Student: The target is a DUF2591 domain-containing protein from Burkholderiaceae: MHPIEVASLVGAALDYWVARSLDMRTPVIVAERHGTDECLVEVDGTVFETFAPSADEEVCDKIIGASPVRLMRIGTPIGPAWAALTPTGLRFISVSWRIAALRALVALRYGAFVFDEVET

The starting antibody Fv is: VH: QVQLVQSGAEVKKPGSSVKVSCKASGGTSRDYAIHWVRQAPGQGLEWMGIILPRQDTTYYNQRFKGRVTITADESTSTAYMELSSLRSEDTAVYYCARPQGYDRPSGYFEVWGQGTLVTVSS VL: DIVMTQTPLSLSVTPGQPASISCRSSQSLLHDNLMFYLHWYLQKPGQSPQLLIYEASFRASGVPDRFSGSGSGTDFTLKISRVEAEDVGVYYCMQSLRPRSTFGQGTKLEIK

Folding the sequences together gives this model.
């Protein structure tokens, strides 16, 4: 297993770890859907549906609104961005408030690193 | 404020192994990454590896492939670095290092141990 | 691996004068977390390294304001506005962007 930085998670990988942080059922990443990976979660036993808070503002807002993650605007070397903070002081920065906030949510559960669950 | 205290200097023969300890005091937790860095006499710093105690995961500099093992004992707040198949080139001061407080994504070292001299004499 | 190159490898500075140390990386150190993952350490004679500057430009706790860091992309600079006798030692830059963190070769600072 290799450590993966939470601060680098995007797309389906970020969505997967959000699902894991929320204890959602059977999160899985499916490759090769139109060349774009997707995170799916189990609904009703055998039915899987797309879970994409990183790309869906409404889903993300509901998740983050229920969390202790705090958001603020900041300046960075490449221009204005969003900072998301955990209560423990970890800071995650992205031009997208969704990406910043979701990374902070994952870090609430797992800290600054998660591990690659893909077989070696 | 966290302090890192390392085990004492060691003299080893080529082909043997050494295990250096690094005990955290003043705010111990398995939530913090522990890095190992070495410095040969008169030379610069070389990163050896990391243990992530919360994730129970290690990652090693490939230069040391198969020779370095990093472990941690939560009950004693102690990390260990073991280097096997020692060569004279492994003569160095070995440091443990970590962030102060909580882990930082950017991975810089605020707290360093005092260093442990390991001498490998032929 | 990301190669870190420091210049100069040694400096001799009259007390009270400024000093400047350059660090270049073989690739950009901008992380997805929108900060440069470039850090500076000082190793005083007979001591463990100590953090001076993190994320290119932020001073570590207790570091005097005569130390400053700047730079972007692949080129970074550590400046000391007025060198003091206590500043003697070896300065290292380090990148933490890619696993296997790597250090520059070191810059030895001496008082002349």
């Amino acid at each position: 297993m290799h450590p993966i930085e939470v601060a680098s998670l995007v797309g389906a990988a970020l969505d997967y770890w959000v699902a894991r942080s929320l204890d959602m059922r059977t999160p899985v990443i499916v490759a090769e859907r139109h060349g774009t990976d997707e995170c799916l979660v189990e609904v009703d036993g055998t039915v899987f549906e797309t879970f994409a808070p990183s790309a869906d503002e409404e889903v993300c807002d509901k998740i983050i609104g229920a969390s202790p993650v705090r958001l603020m605007r900041i300046g960075t070397p490449i221009g204005p961005a969003w900072a998301a903070l955990t209560p423990t002081g970890l800071r995650f920065i992205s031009v997208s408030w969704r990406i910043a906030a979701l990374r902070a949510l994952v870090a609430l559960r797992y800290g600054a690193f998660v591990f690659d669950e893909v077989e070696t | 404020q966290v302090q890192l205290v390392q085990s004492g200097a060691e003299v080893k023969k080529p082909g043997s192994s050494v295990k250096v300890s690094c005990k955290a005091s003043g705010g111990t937790s398995r939530d913090y990454a522990i890095h190992w860095v070495r410095q040969a006499p008169g030379q610069g710093l070389e990163w050896m590896g990391i243990i992530l105690p919360r994730q129970d995961t290690t990652y090693y500099n490939q230069r040391f492939k198969g020779r370095v093992t990093i472990t941690a004992d939560e009950s004693t707040s102690t990390a260990y670095m073991e280097l096997s198949s020692l060569r004279s080139e492994d003569t160095a001061v070995y440091y443990c290092a970590r962030p102060q407080g909580y882990d930082r994504p950017s991975g810089y070292f605020e707290v360093w141990g005092q260093g442990t001299l390991v001498t490998v004499s032929s | 691996d990301i190669v870190m190159t420091q210049t100069p490898l040694s400096l001799s500075v009259t007390p009270g004068q400024p000093a400047s140390i350059s660090c270049r990386s073989s690739q950009s150190l901008l992380h997805d977390n929108l900060m440069f993952y470039l850090h500076w350490y000082l190793q005083k004679p007979g001591q463990s390294p100590q953090l001076l500057i993190y994320e290119a430009s932020f001073r570590a706790s207790g570091v005097p304001d005569r130390f400053s860091g700047s730079g972007s992309g692949t080129d970074f600079t550590l400046k000391i506005s007025r060198v003091e006798a206590e500043d003697v030692g070896v300065y290292y830059c380090m990148q933490s962007l890619r696993p296997r963190s790597t250090f520059g070769q070191g810059t030895k600072l001496e008082i002349k």

Tutor: All structures and changes in binding here are computed predictions, unconfirmed by measurement.

Student: With each chain numbered sequentially, the first trial changes light phenylalanine 36, which rests on target Pro77, to valine. What happens?

Tutor: The predicted effect is negative, so phenylalanine stays. No reliable pose emerges, but valine may be too short to reach the proline.

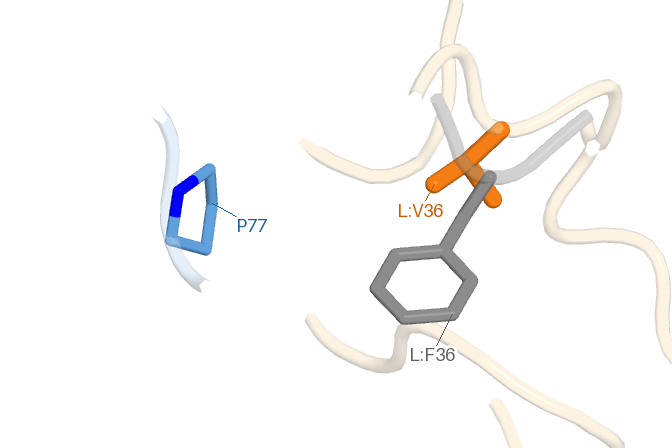
Light phenylalanine 36 to valine near target Pro77, with the old side chain gray, the new orange and the target's residues blue. The close-ups each come from a single predicted structure, whose polar contacts are dashed; the text goes by what most predictions agree on, which may be fewer bonds.

Student: What about heavy tyrosine 102 to serine with heavy arginine 104 to leucine? The tyrosine lies against target Thr88, and the arginine grazes target Leu90.

Tutor: The modelled interaction gets stronger, and both carry forward. Ser102 contacts target Leu90, while Leu104 brushes target Leu90 and Ala112. This nonpolar patch may prefer less bulk or charge, though neither mutation can be credited alone.

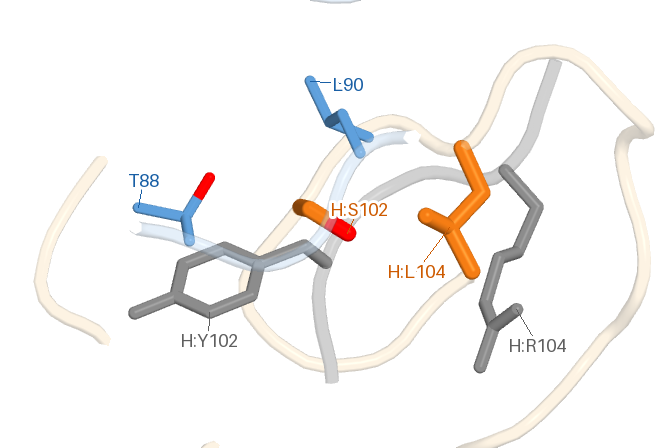
Heavy tyrosine 102 to serine and arginine 104 to leucine, with target Thr88 and Leu90.

Student: Next come light asparagine 33 to glutamate and light glutamate 55 to glutamine. Asn33 touches target Ala7 and hydrogen-bonds to the backbone of target Arg91 and Ile93; Glu55 forms a salt bridge with that arginine.

Tutor: The pair is predicted to be very harmful and is dropped. With no dependable pose, I can only infer that a longer side chain spoils the backbone bonds and neutral glutamine forfeits the salt bridge.

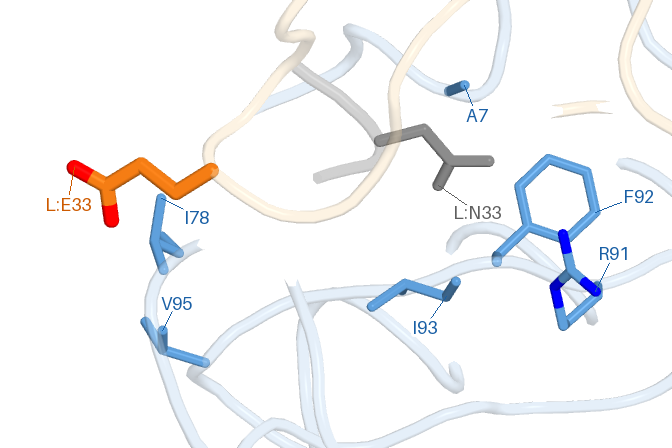
Light asparagine 33 to glutamate, laid onto the earlier pose, near target Ala7, Arg91 and Ile93.

Student: And light asparagine 33 to aspartate alone, against that same backbone?

Tutor: The modelled interaction gets far weaker, so asparagine remains. The placement is uncertain, but aspartate has nearly the same shape, suggesting that the amide's hydrogen-bond donor or its neutrality matters.

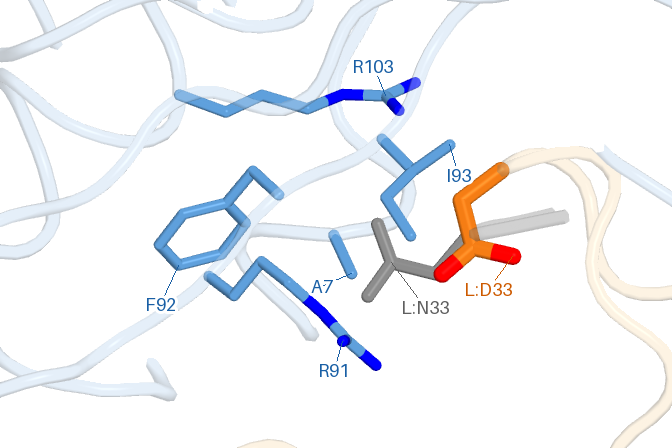
Light asparagine 33 to aspartate, with target Ala7, Arg91 and Ile93.

Student: How about heavy aspartate 103 to asparagine with light phenylalanine 36 to tyrosine? The aspartate skims target Leu90, Ala112 and Phe113; the ring meets target Pro77.

Tutor: The predicted effect is positive, making this the best design so far. Tyr36 keeps the proline contact, Asn103 has no steady partner, and heavy Thr57 now meets target Phe115. These contacts don't reveal which mutation helps.

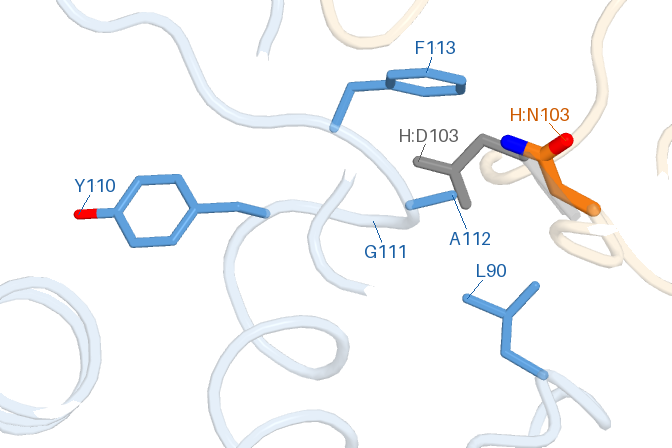
Heavy aspartate 103 to asparagine, near target Leu90, Ala112 and Phe113.

Student: Light Leu34 nestles among target Thr76, Ile78, Ile93 and Ser94. What does leucine 34 to isoleucine do?

Tutor: It is predicted to be very harmful, and leucine stays. No convincing pose appears; branching nearer the backbone probably fits this pocket poorly.

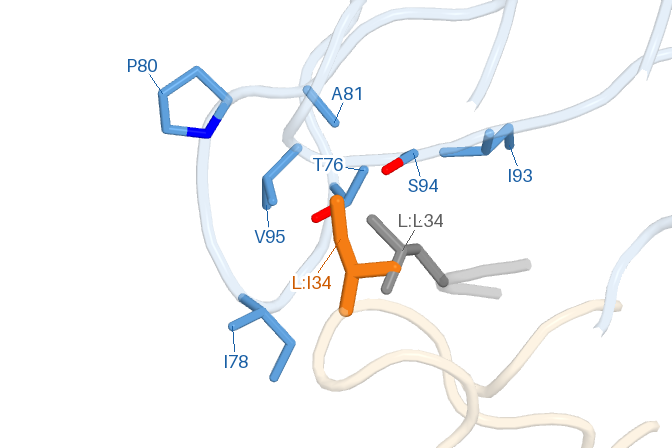
Light leucine 34 to isoleucine, among target Thr76, Ile78, Ile93 and Ser94.

Student: Take heavy asparagine 103 to serine with light histidine 31 to isoleucine. The asparagine lacks a stable contact, while the histidine hydrogen-bonds to target Glu5.

Tutor: The predicted effect is strongly negative, so neither is kept. The pose is unresolved. Isoleucine's side chain cannot make that hydrogen bond, a plausible cause, though serine may contribute.

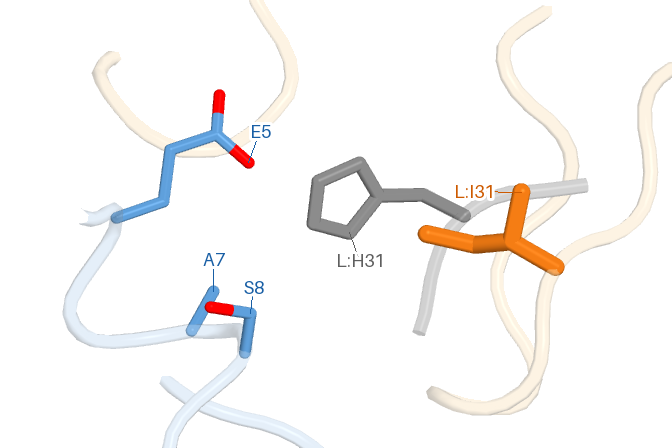
Light histidine 31 to isoleucine, beside target Glu5, Ala7 and Ser8.

Student: What of heavy leucine 52 to tryptophan? The leucine leans on target Phe113.

Tutor: The modelled interaction gets much stronger, and this becomes the best design so far. Trp52 spans target Pro3, Phe113 and Phe115, its broad ring probably burying more nonpolar surface. Heavy Asn103 also gains target Phe113 and heavy Pro105 gains target Ala112, while light Met35 loses target Thr76.

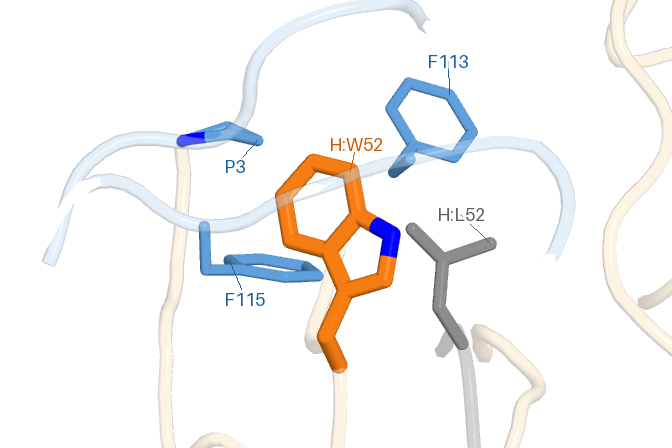
Heavy leucine 52 to tryptophan, with target Pro3, Phe113 and Phe115.

Student: And heavy threonine 57 to valine, where threonine touches target Phe115?

Tutor: That is predicted to be harmless but no real gain, so threonine stays. Valine reaches target Met1 and Pro3 as well as Phe115. The two are similar in size, and the hydroxyl seems dispensable.

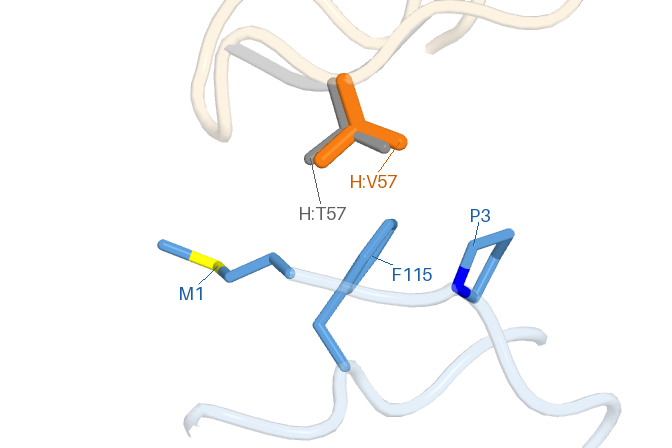
Heavy threonine 57 to valine, with target Met1, Pro3 and Phe115.

Student: Suppose heavy threonine 57 to histidine, at that same contact, comes with heavy aspartate 31 to lysine. The aspartate just reaches target Tyr110 and Gly111.

Tutor: Together their predicted effect is negative, and both are discarded. His57 hydrogen-bonds to the backbone of target Met1 and touches target Pro3 and Phe115, but Lys31 finds no lasting partner and heavy Asn103 loses target Phe113. Either histidine's bulk or the charge reversal could be responsible.

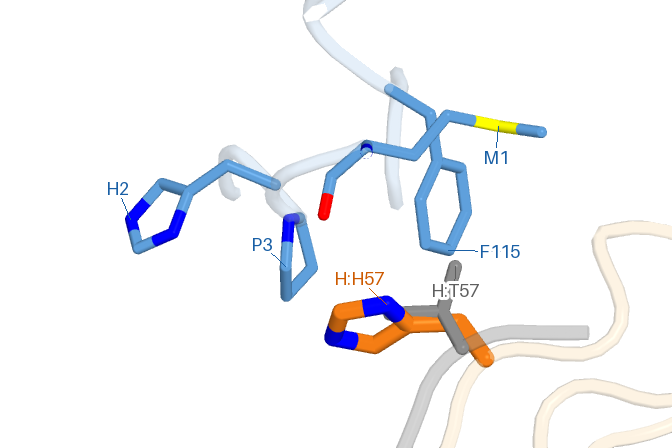
Heavy threonine 57 to histidine, near target Met1, Pro3 and Phe115.

Student: How does heavy tryptophan 52 to phenylalanine fare with light tyrosine 37 to arginine? The tryptophan covers target Pro3, Phe113 and Phe115; the tyrosine grazes target Ala7.

Tutor: The modelled interaction gets weaker, so the best design so far stands. Phe52 keeps those partners, Arg37 forms a salt bridge with target Glu5, and light His31 hydrogen-bonds to target Ser8. However, light Glu55 loses its bridge to target Arg91, and heavy Asn103 and Pro105 lose target Phe113 and Phe92, respectively. Those losses, or the smaller ring, may outweigh the gains.

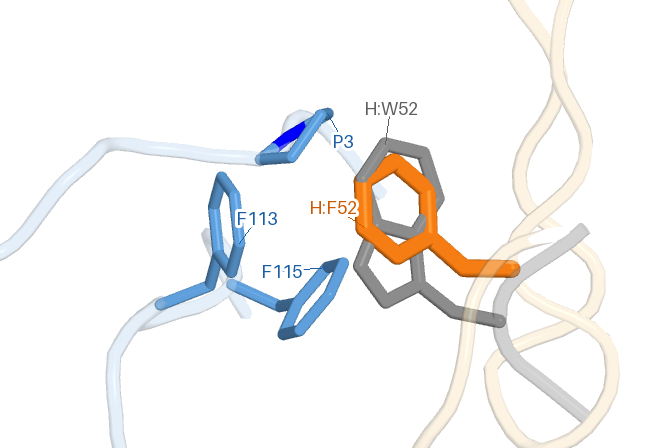
Heavy tryptophan 52 to phenylalanine, with target Pro3, Phe113 and Phe115.

Student: Consider heavy arginine 54 to glycine with light asparagine 33 to serine. The arginine has no consistent contact now; the asparagine still bonds to the backbone of target Arg91 and Ile93.

Tutor: This is predicted to be very harmful, and neither carries forward. There is no trustworthy pose. Serine may be too short for those bonds, and glycine may loosen the heavy loop.

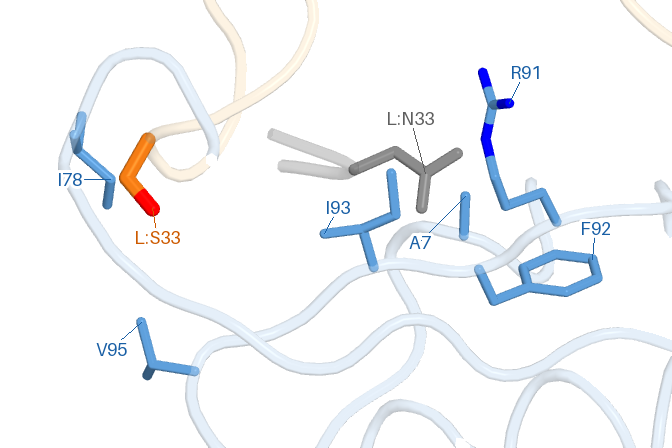
Light asparagine 33 to serine, laid onto the earlier pose, near target Ala7, Arg91 and Ile93.

Student: What about light methionine 35 to phenylalanine? Methionine lies against target Ile93.

Tutor: A strongly negative predicted effect leaves methionine in place. The geometry is uncertain, but a rigid ring may not fit where a flexible chain does.

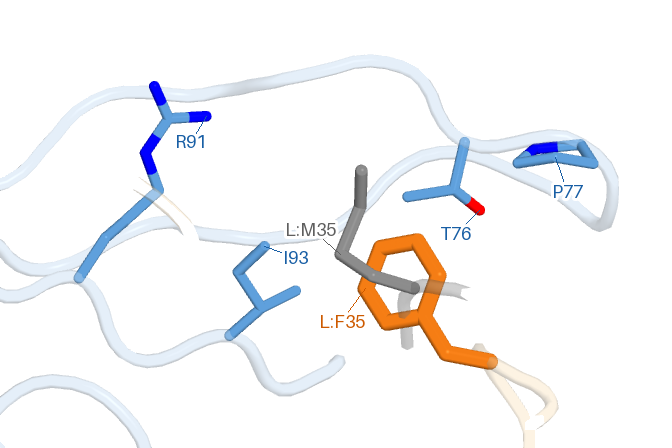
Light methionine 35 to phenylalanine, near target Thr76, Pro77, Arg91 and Ile93.

Student: And light leucine 34 to valine, in the pocket of target Thr76, Ile78, Ile93 and Ser94?

Tutor: The modelled interaction gets far weaker, with no settled pose, so leucine is retained. Like isoleucine, valine branches near the backbone, suggesting that this pocket needs leucine's shape as well as its hydrophobicity.

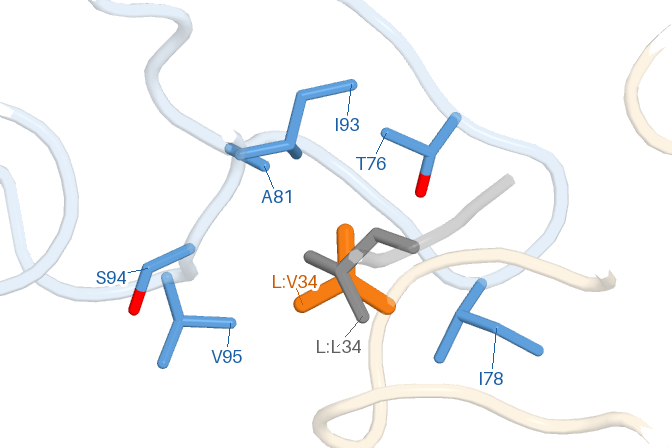
Light leucine 34 to valine, among target Thr76, Ile78, Ile93 and Ser94.

Student: Which design is best overall?

Tutor: The one combining heavy Trp52, Ser102, Asn103 and Leu104 with light Tyr36. Its modelled interaction is far stronger than the start's, and its interface is confidently predicted: VH: QVQLVQSGAEVKKPGSSVKVSCKASGGTSRDYAIHWVRQAPGQGLEWMGIIWPRQDTTYYNQRFKGRVTITADESTSTAYMELSSLRSEDTAVYYCARPQGSNLPSGYFEVWGQGTLVTVSS VL: DIVMTQTPLSLSVTPGQPASISCRSSQSLLHDNLMYYLHWYLQKPGQSPQLLIYEASFRASGVPDRFSGSGSGTDFTLKISRVEAEDVGVYYCMQSLRPRSTFGQGTKLEIK

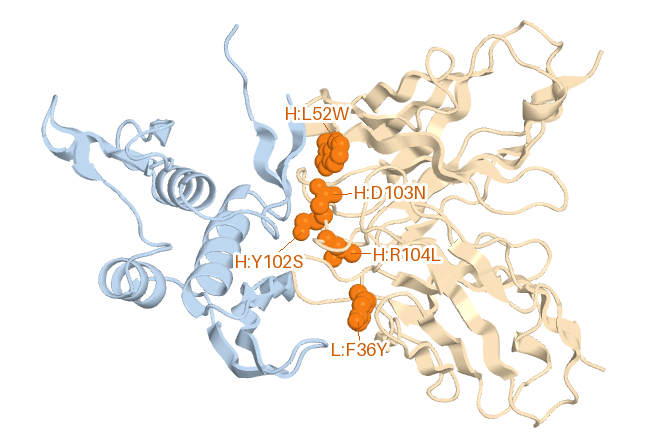
The whole final complex, target pale blue and binder pale orange, with side chains that differ from the start as orange spheres.

Student: So what does this target want from a binder?

Tutor: The predictions favor a large aromatic at heavy 52, over target Pro3, Phe113 and Phe115, with threonine or valine at heavy 57. In the light chain's first binding loop, they favor Asn33 for the backbone of target Arg91 and Ile93, Leu34 in the neighboring pocket, flexible Met35 on target Ile93, and an aromatic at 36 on target Pro77. Light His31 and Glu55, paired with target Glu5 and Arg91, also look worth keeping, though that evidence comes from combined mutations.

They argue against an acid at light 33, branching near the backbone at light 34 or 36, and phenylalanine at light 35. A new hydrogen bond or salt bridge need not strengthen the modelled interaction when existing contacts are lost.